# Designing a minibinder against UPF0301 protein COA90_02685

The target is UPF0301 protein COA90_02685, from Pseudomonadota.

Target sequence: MVTNSPSSLQHHFLIAMPALDNSIFHRSVVYVCEHDEQGAMGIIVNKPTKVMLKELLDHLEIDNPSSKPQSIPVLFGGPVHQDQGLVIHNHSDDNWRTSLTLSHNIALTTSTDILEKIGSEQGPKKSLVTLGYAGWDSGQLEQEIADNSWLIVEADDDIIFNTPADERWHAAAELLGFDINLMPDIVGHA

Starting minibinder sequence: QEIKGYELKDKYGNDVSIAILPKEGLAIASYIAKTLSAKEVEREFRKIIRKKMKELGLKKVSVTLFYVDKDGNADQLDMEVYLNEEN

Co-folded model of the target and the binder:
């Protein structure tokens, strides 16, 4: 399907195609957080690391009384500023210090106040914690799309928050009606 | 202490990005090494991370490495790196 969809790809998935197999974006799903004429910023949402949120909190000397951070993986969000934590979470009336609303249901918070609350009733009910992000210069994302490097679909909250990371690429592709079994070159290997 | 971030190039000009949690001995890295085989990526990365370990006073680091090699293999490698061993 070729669409002249919104001028901004904010709140869309980019689904990596085989043209990106020799890049860090191999078999990635990127959630686009910002996209305008100056460029784009997105976060890889399907590449967990061995770092758990508990270790990140301990390093930052952040007190969090919940036990849930012991089992919440930190994701590789991309190669840019890998020392920066980014939290994609359900949108609410909370006033996190540095937060950007991405959709009716999703916000991005980069301040550490949210980290104190993940896993508690005062925190977000759903969240992903990442280190680093991906960036595109002016016109770059549009060129990559024109080169068939990415499939594009409006993002889905269930894929972000409730789908296991290793299933997210397939789930995102299915939003477009693709049968992953008919496109083996897209799957690649993990 | 803050996460230690490094954006480096190897001796062949390939990009390496590393985030280290020194207190925890944990790291996440990306290595876009289009001139190296997968074995060479691992070997060269061990040299790079050991240099940072010396600078930070670390004896052991557990790493999640996302890499691309010259053959187009893009994969995740989980490594434990010790300062005094050549593994």

All structures and binding effects described here are computer predictions, not measurements.

## Round 1: Leu21Phe

Leu21Phe appears to impair predicted binding to the target. Leu21, on the binder's second strand, rests against Leu56 and His59 of a target helix. With phenylalanine there, the complex cannot be modelled reliably, so there are no new contacts to compare. The rigid aromatic ring may be too bulky for the site. The starting design remains the baseline.

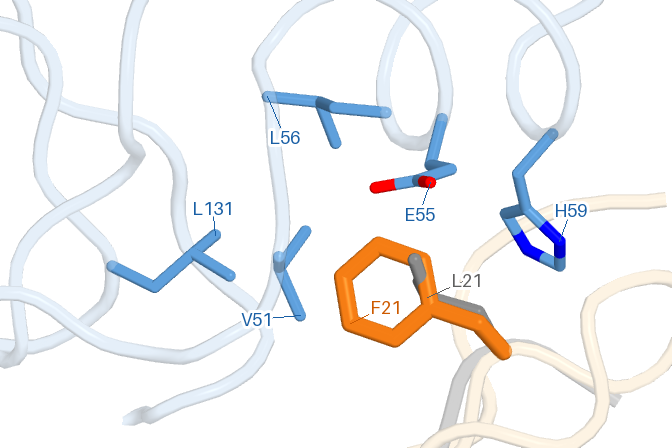
Leu21Phe, with the old side chain in gray, the new one in orange, and target Val51, Glu55, Leu56, His59 and Leu131 in blue. Only one of the repeated predictions is pictured each time, with dashes for its possible hydrogen bonds; only those that persist from model to model count as bonds in the text.

## Round 2: Glu24Lys

Predicted affinity for the target after Glu24Lys: improved. Glu24, in a binder loop, lies against target His59 and hydrogen bonds to its backbone and side chain. Lysine gives up those bonds but runs along target Glu55, Asp58 and His59, forming a salt bridge with Asp58. Neighbouring binder Lys23 also gains contact with His59, including a backbone hydrogen bond. A positive charge probably suits this acidic helix face better than a negative one. Glu24Lys enters the baseline.

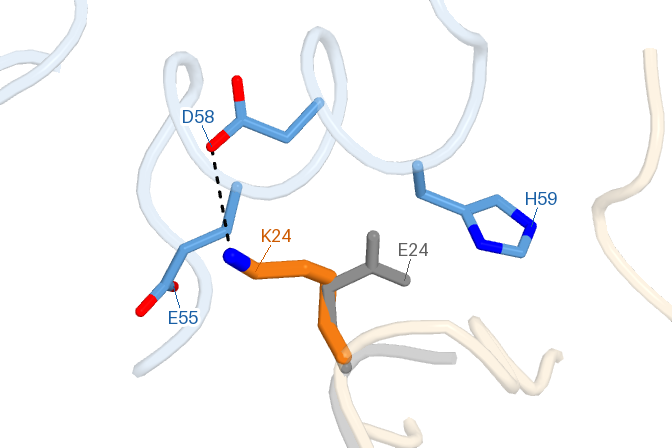
Glu24Lys beside target Glu55, Asp58 and His59.

## Round 3: Ala74Gly

With Ala74Gly, the binder is predicted to bind more weakly than the baseline. The methyl group of Ala74, on the binder's fifth strand, meets target Ser23 and His26. Glycine only grazes target Asp21 and His26, and binder Ser17 loses contact with target Gln82. Removing the methyl likely costs packing, and glycine's flexibility may also loosen the strand. Ala74 stays.

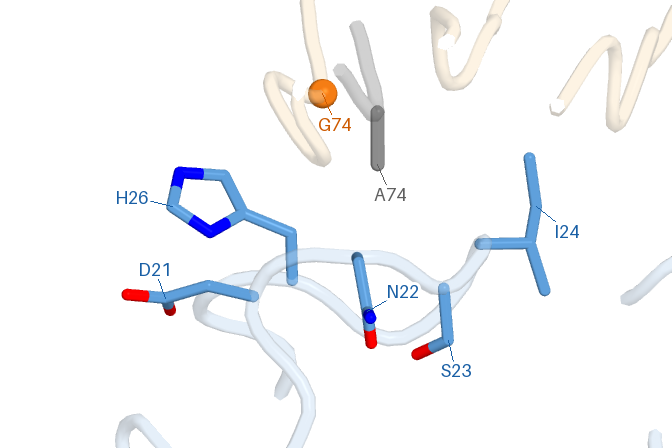
Ala74Gly with target Asp21, Asn22, Ser23, Ile24 and His26.

## Round 4: Glu7Gln

Carrying Glu7Gln, the binder forms an interaction whose predicted strength roughly matches the baseline's. Glu7, on the binder's first strand, hydrogen bonds to the backbone and side chain of target His81. Glutamine, similar in size but neutral, bonds to the backbone of target Pro79 instead. One polar attachment to this loop seems to substitute for another. The baseline keeps Glu7.

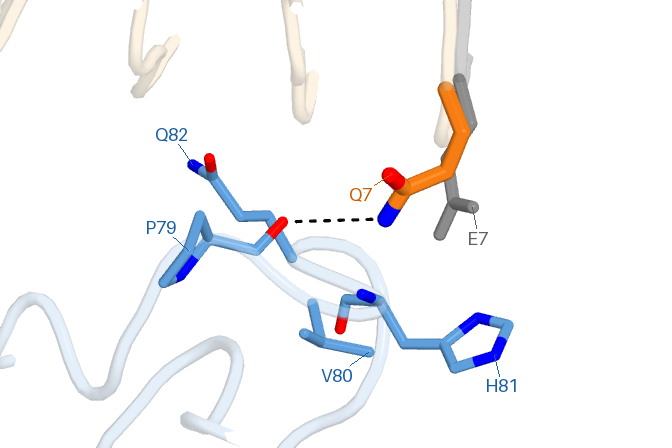
Glu7Gln next to target Pro79, Val80, His81 and Gln82.

## Round 5: Ser30Val

With Ser30Val in place, the target is predicted to be engaged about as well as by the baseline. Ser30, on the binder's third strand, contacts target Phe76 and Pro79 and hydrogen bonds to target Gln82. Valine loses that bonding and makes nonpolar contact with target Ile24 and Phe76.

Elsewhere, binder Gln1 reaches target Glu61, while binder Glu7 and Ser17 lose contacts along the target's Pro79 to Gln82 stretch. Hydrophobic packing may offset the lost polar interactions. The mutation is not carried forward.

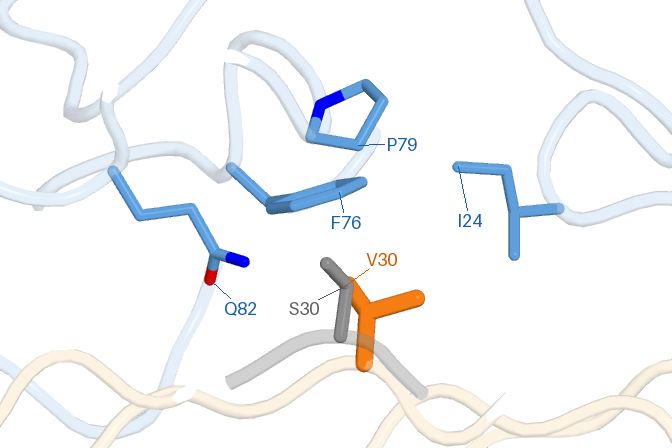
Ser30Val among target Ile24, Phe76, Pro79 and Gln82.

## Round 6: Ile3Glu

Ile3Glu appears to impair predicted binding severely. Ile3, in the binder's N-terminal loop, sits against target Leu56 and Asp83. The glutamate variant yields no dependable bound arrangement, so any explanation rests on the old contacts: a carboxylate is probably unwelcome between a hydrophobic leucine and another negative charge. Ile3 is retained.

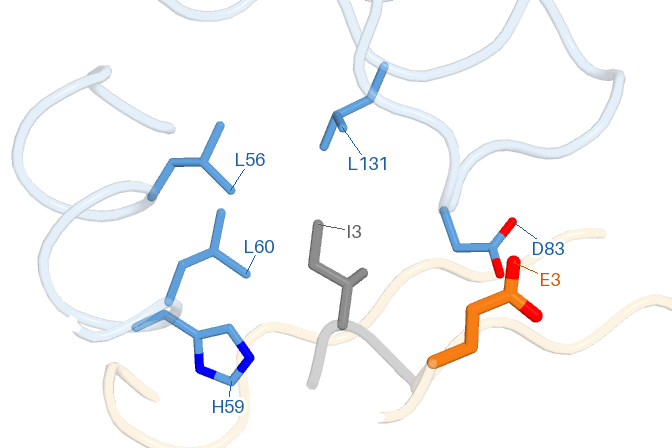
Ile3Glu, with the variant laid onto the earlier design's pose, near target Leu56, His59, Leu60, Asp83 and Leu131.

## Round 7: Thr64Gln

Computed affinity for the target after Thr64Gln: reduced. Thr64, on the binder's fourth strand, touches target Thr49 and hydrogen bonds to the backbone of target Lys50. Glutamine preserves both interactions, but binder Lys24 loses contact with target His59, and binder Ile28 loses its backbone hydrogen bond to target Gln82. Accommodating the longer side chain may nudge the rest of the binder out of position. The baseline is unchanged.

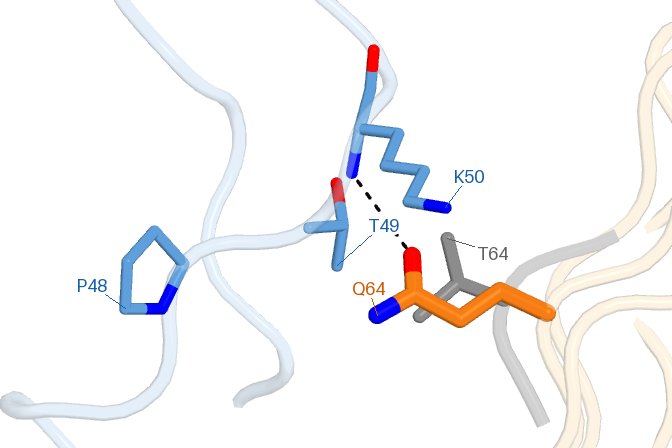
Thr64Gln alongside target Pro48, Thr49 and Lys50.

## Round 8: Thr64Ser

Thr64Ser is evaluated, and this binder is predicted to bind much more strongly than the baseline. Serine keeps threonine's hydroxyl, its contact with target Thr49 and its hydrogen bond to the backbone of target Lys50. Binder Ile28 newly reaches target Leu131.

Given the glutamine result, a smaller residue may let the sheet settle closer to the target, although the modest contact change does not fully explain so large a gain. Thr64Ser joins Glu24Lys in the baseline.

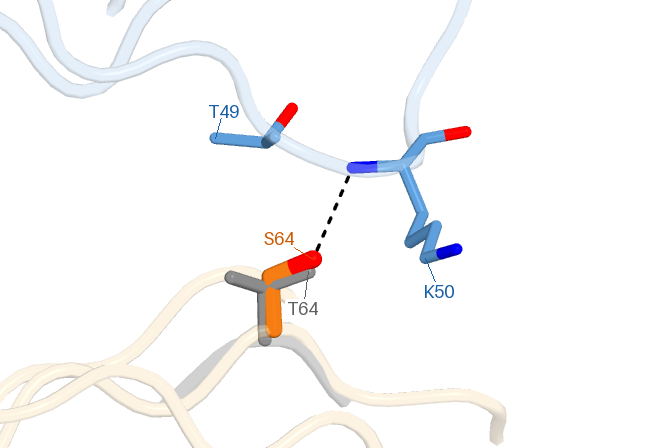
Thr64Ser with target Thr49 and Lys50.

## Round 9: Glu2Phe

Carrying Glu2Phe, the binder forms an interaction predicted to be weaker than the baseline's. Glu2, in the binder's N-terminal loop, hydrogen bonds through its backbone to target His59. Phenylalanine instead lodges among target Leu56, Leu60, Gly85, Thr112, Leu115 and Leu131, and its backbone bonds to that of target Asp83. Meanwhile, binder Lys23 and Lys24 no longer lie against His59. Burying the ring may shift the binder at the expense of its existing fit. Glu2 stays.

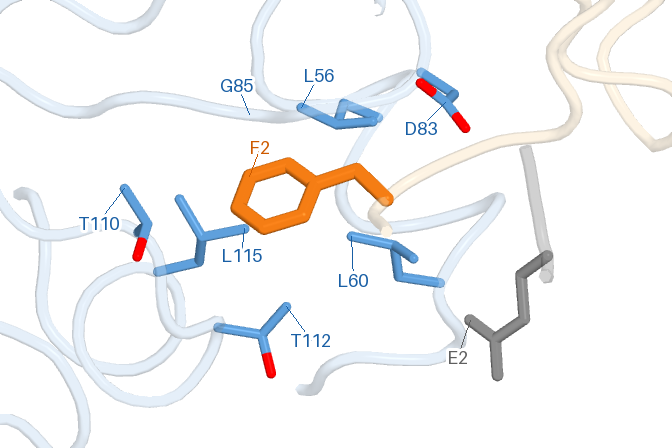
Glu2Phe, with the old binder laid onto the new pose, among target Leu56, Leu60, Asp83, Gly85, Thr110, Thr112 and Leu115.

## Round 10: Ile3Met

With Ile3Met in place, modelled engagement of the target is far worse than with the baseline. Methionine keeps isoleucine's contact with target Asp83, exchanges target Leu56 for Leu131, and bonds through its backbone to target His59. Binder Ser17 gains hydrogen bonds to target Gln82, and binder Val68 meets target Asn22.

However, binder Ile28 loses its backbone bond to Gln82, and binder Asp78 its salt bridge with target Lys50. Since both glutamate and methionine fare badly, isoleucine's branched shape may matter as well as its hydrophobicity. The mutation is dropped.

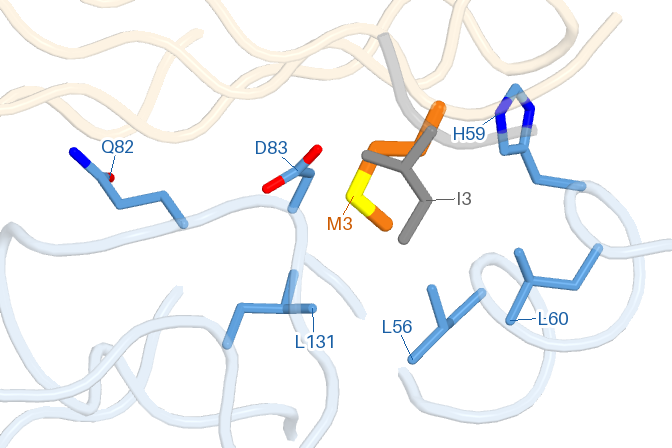
Ile3Met near target Leu56, His59, Leu60, Gln82, Asp83 and Leu131.

## Round 11: Gln76Met

Gln76Met appears to impair computed binding to the target. Gln76, on the binder's fifth strand, only brushes target Pro48 and Thr49, and methionine has just a glancing contact with Pro48. These contacts explain little, though a nonpolar side chain may be poorly suited to a spot that offers so little burial. The baseline stands.

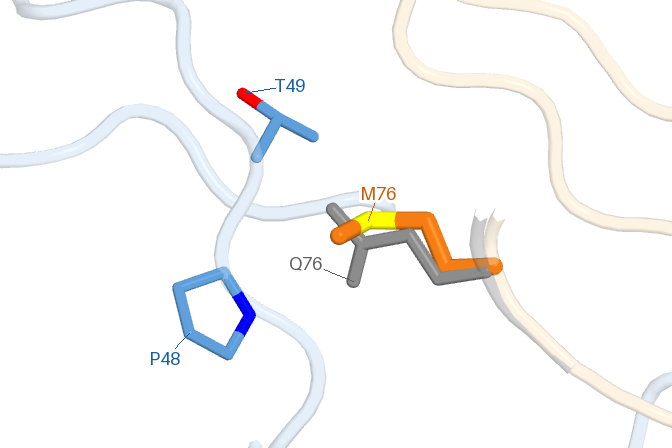
Gln76Met beside target Pro48 and Thr49.

## Round 12: Lys24Thr

Predicted affinity for the target after Lys24Thr: greatly reduced. Binder Lys24 spans target Glu55, Asp58 and His59, whereas threonine reaches only Glu55 and cannot form the salt bridge with Asp58. Binder Ile3 gains a backbone hydrogen bond to His59, and binder Asp78 loses its salt bridge with target Lys50. As in round 2, length and positive charge seem to be what this helix face rewards. Lys24 is kept.

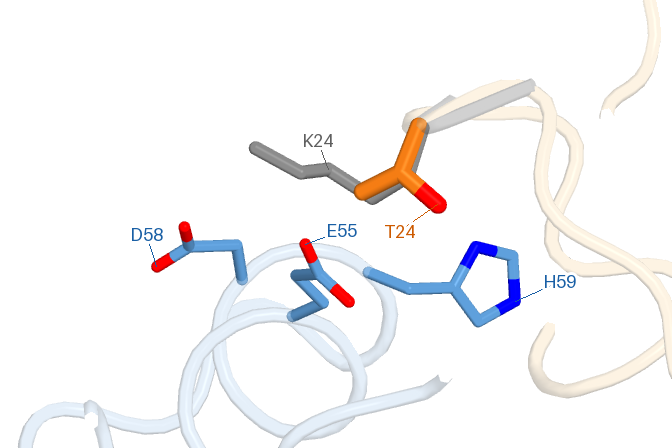
Lys24Thr with target Glu55, Asp58 and His59.

## Round 13: Leu26Thr

Leu26Thr gives a binder expected to bind much more weakly than the baseline. Leu26, on the binder's third strand, lies against target Val51 and Glu55, while the shorter threonine hardly reaches either. The mutation probably leaves a gap and puts a hydroxyl where nonpolar bulk is needed. Leu26 remains.

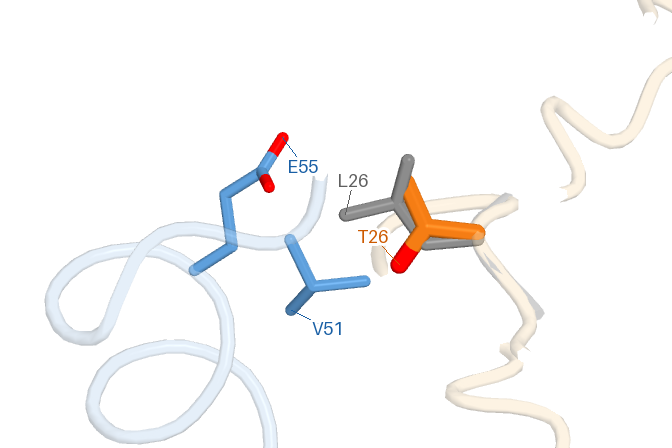
Leu26Thr next to target Val51 and Glu55.

## Round 14: Gln76Arg

Carrying Gln76Arg, the binder forms an interaction predicted to be stronger than the baseline's. Where glutamine skims target Pro48 and Thr49, arginine hydrogen bonds to the backbone of Pro48. Its long side chain ends in hydrogen bond donors, which plausibly reach a carbonyl that glutamine misses and methionine cannot bond to. The gain comes despite loss of the salt bridge between binder Asp78 and target Lys50. Gln76Arg is added to the baseline.

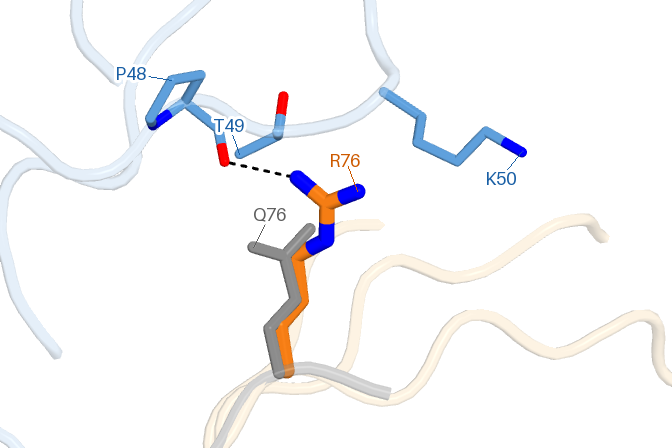
Gln76Arg alongside target Pro48, Thr49 and Lys50.

## Round 15: Ser17Gly

With Ser17Gly in place, the target is predicted to be engaged far less well than by the baseline. Ser17, on the binder's second strand, hydrogen bonds to the backbone of target Pro79 and touches target Gln82. The glycine variant cannot be placed on the target with any certainty. Loss of the hydroxyl, a more flexible strand, or both could be responsible. Ser17 stays.

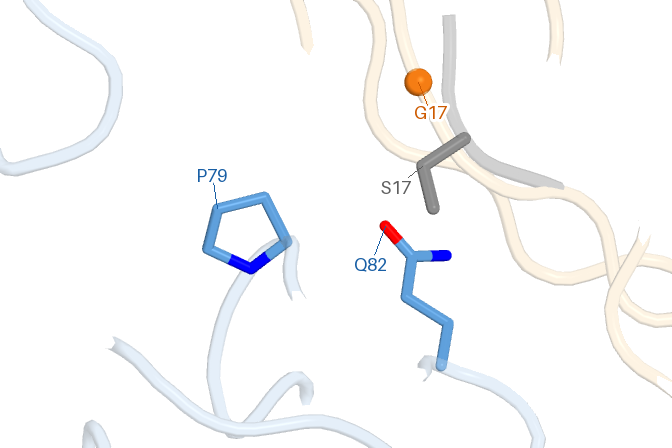
Ser17Gly, with the variant laid onto the earlier design's pose, beside target Pro79 and Gln82.

## Round 16: Arg76Asn

Arg76Asn appears to impair predicted binding sharply. The hydrogen bond from binder Arg76 to the backbone of target Pro48 disappears, and asparagine makes no lasting contact with the target. It can donate hydrogen bonds but is presumably too short to do so here. The salt bridge between binder Asp78 and target Lys50 returns without making up the loss. Arg76 is retained.

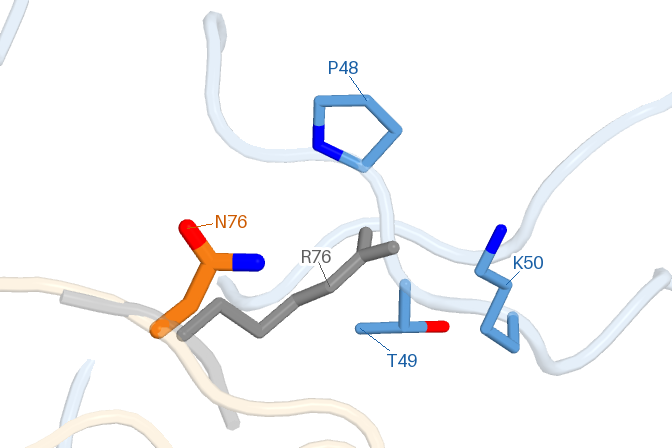
Arg76Asn with target Pro48, Thr49 and Lys50.

## Round 17: Leu21Phe

Predicted affinity after Leu21Phe, this time on the updated baseline: greatly reduced. Phenylalanine keeps leucine's contacts with target Leu56 and His59 and adds target Val51 and Leu131. Binder Gln1 and Ile3 also gain contact with His59, and binder Ser17 trades packing against target Gln82 for a hydrogen bond.

However, binder Lys24 leaves His59, and binder Ile28 loses its backbone bond to Gln82, the same losses as in round 7. The ring may wedge the binder out of its preferred seating, which would also fit round 1. Leu21 is kept.

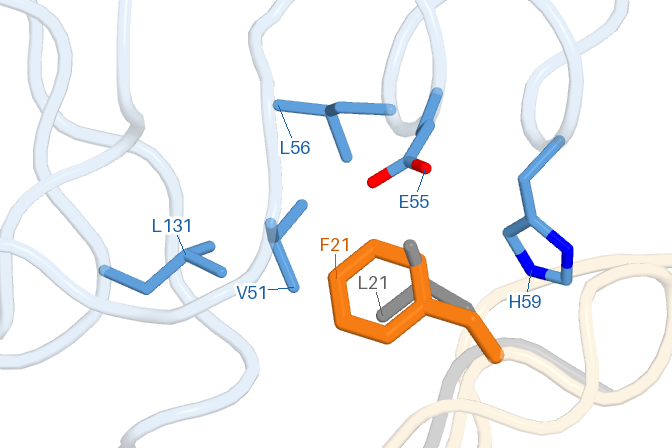
Leu21Phe among target Val51, Glu55, Leu56, His59 and Leu131.

## Round 18: Ile49Met

Ile49Met is evaluated, and this binder is predicted to bind about as strongly as the baseline. Position 49 lies in the binder's first helix, where neither residue makes persistent contact with the target. Exchanging hydrophobic side chains away from the interface seems to be tolerated. The baseline keeps Ile49.

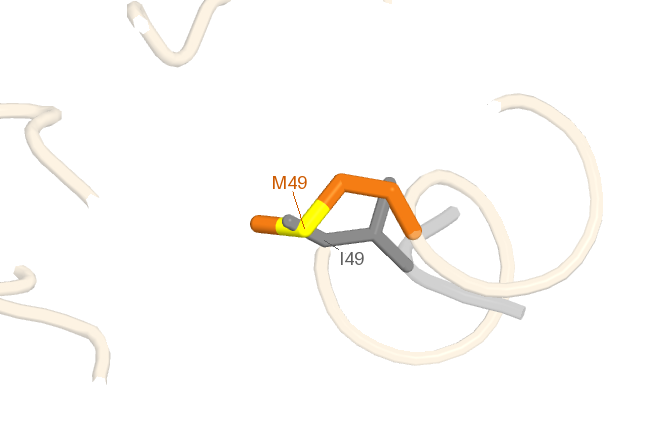
Ile49Met, with no target residue close enough to be drawn.

## Final design

The best design overall carries Glu24Lys + Thr64Ser + Gln76Arg. It is predicted to bind far better than the starting design, and its interface is modelled with confidence.

Final sequence: QEIKGYELKDKYGNDVSIAILPKKGLAIASYIAKTLSAKEVEREFRKIIRKKMKELGLKKVSVSLFYVDKDGNADRLDMEVYLNEEN

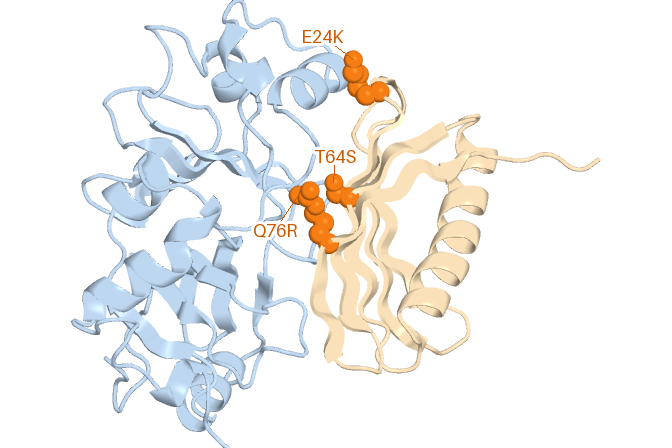
The whole final complex, with the target in pale blue, the binder in pale orange and the side chains that differ from the start as orange spheres.

## What this target wants from a binder

Around target Val51, Leu56 and His59, the predictions favor branched aliphatic side chains: binder Ile3, Leu21 and Leu26. Beside them, the acidic face formed by target Glu55 and Asp58 is best matched by a long, positive residue, lysine, at binder position 24.

Along the target's Pro48 to Lys50 loop, they favor hydrogen bonds to the backbone from side chains of suitable length: a small serine at binder position 64 and a long arginine at 76. The salt bridge from binder Asp78 to this loop appears expendable. Binder Ser17, facing target Pro79 and Gln82, and binder Ala74, facing target His26, are both preferred to glycine. Binder positions 7, 30 and 49 tolerate the mutations tried.

The predictions disfavor phenylalanine at binder positions 2 and 21, glutamate or methionine at 3, threonine at 24 or 26, glutamine at 64, and methionine or asparagine at 76. Several of these variants add local contacts while disturbing the hold of binder Lys24 on target His59 or the backbone bond from binder Ile28 to target Gln82. The favored side chains suit their own site while leaving those interactions in place.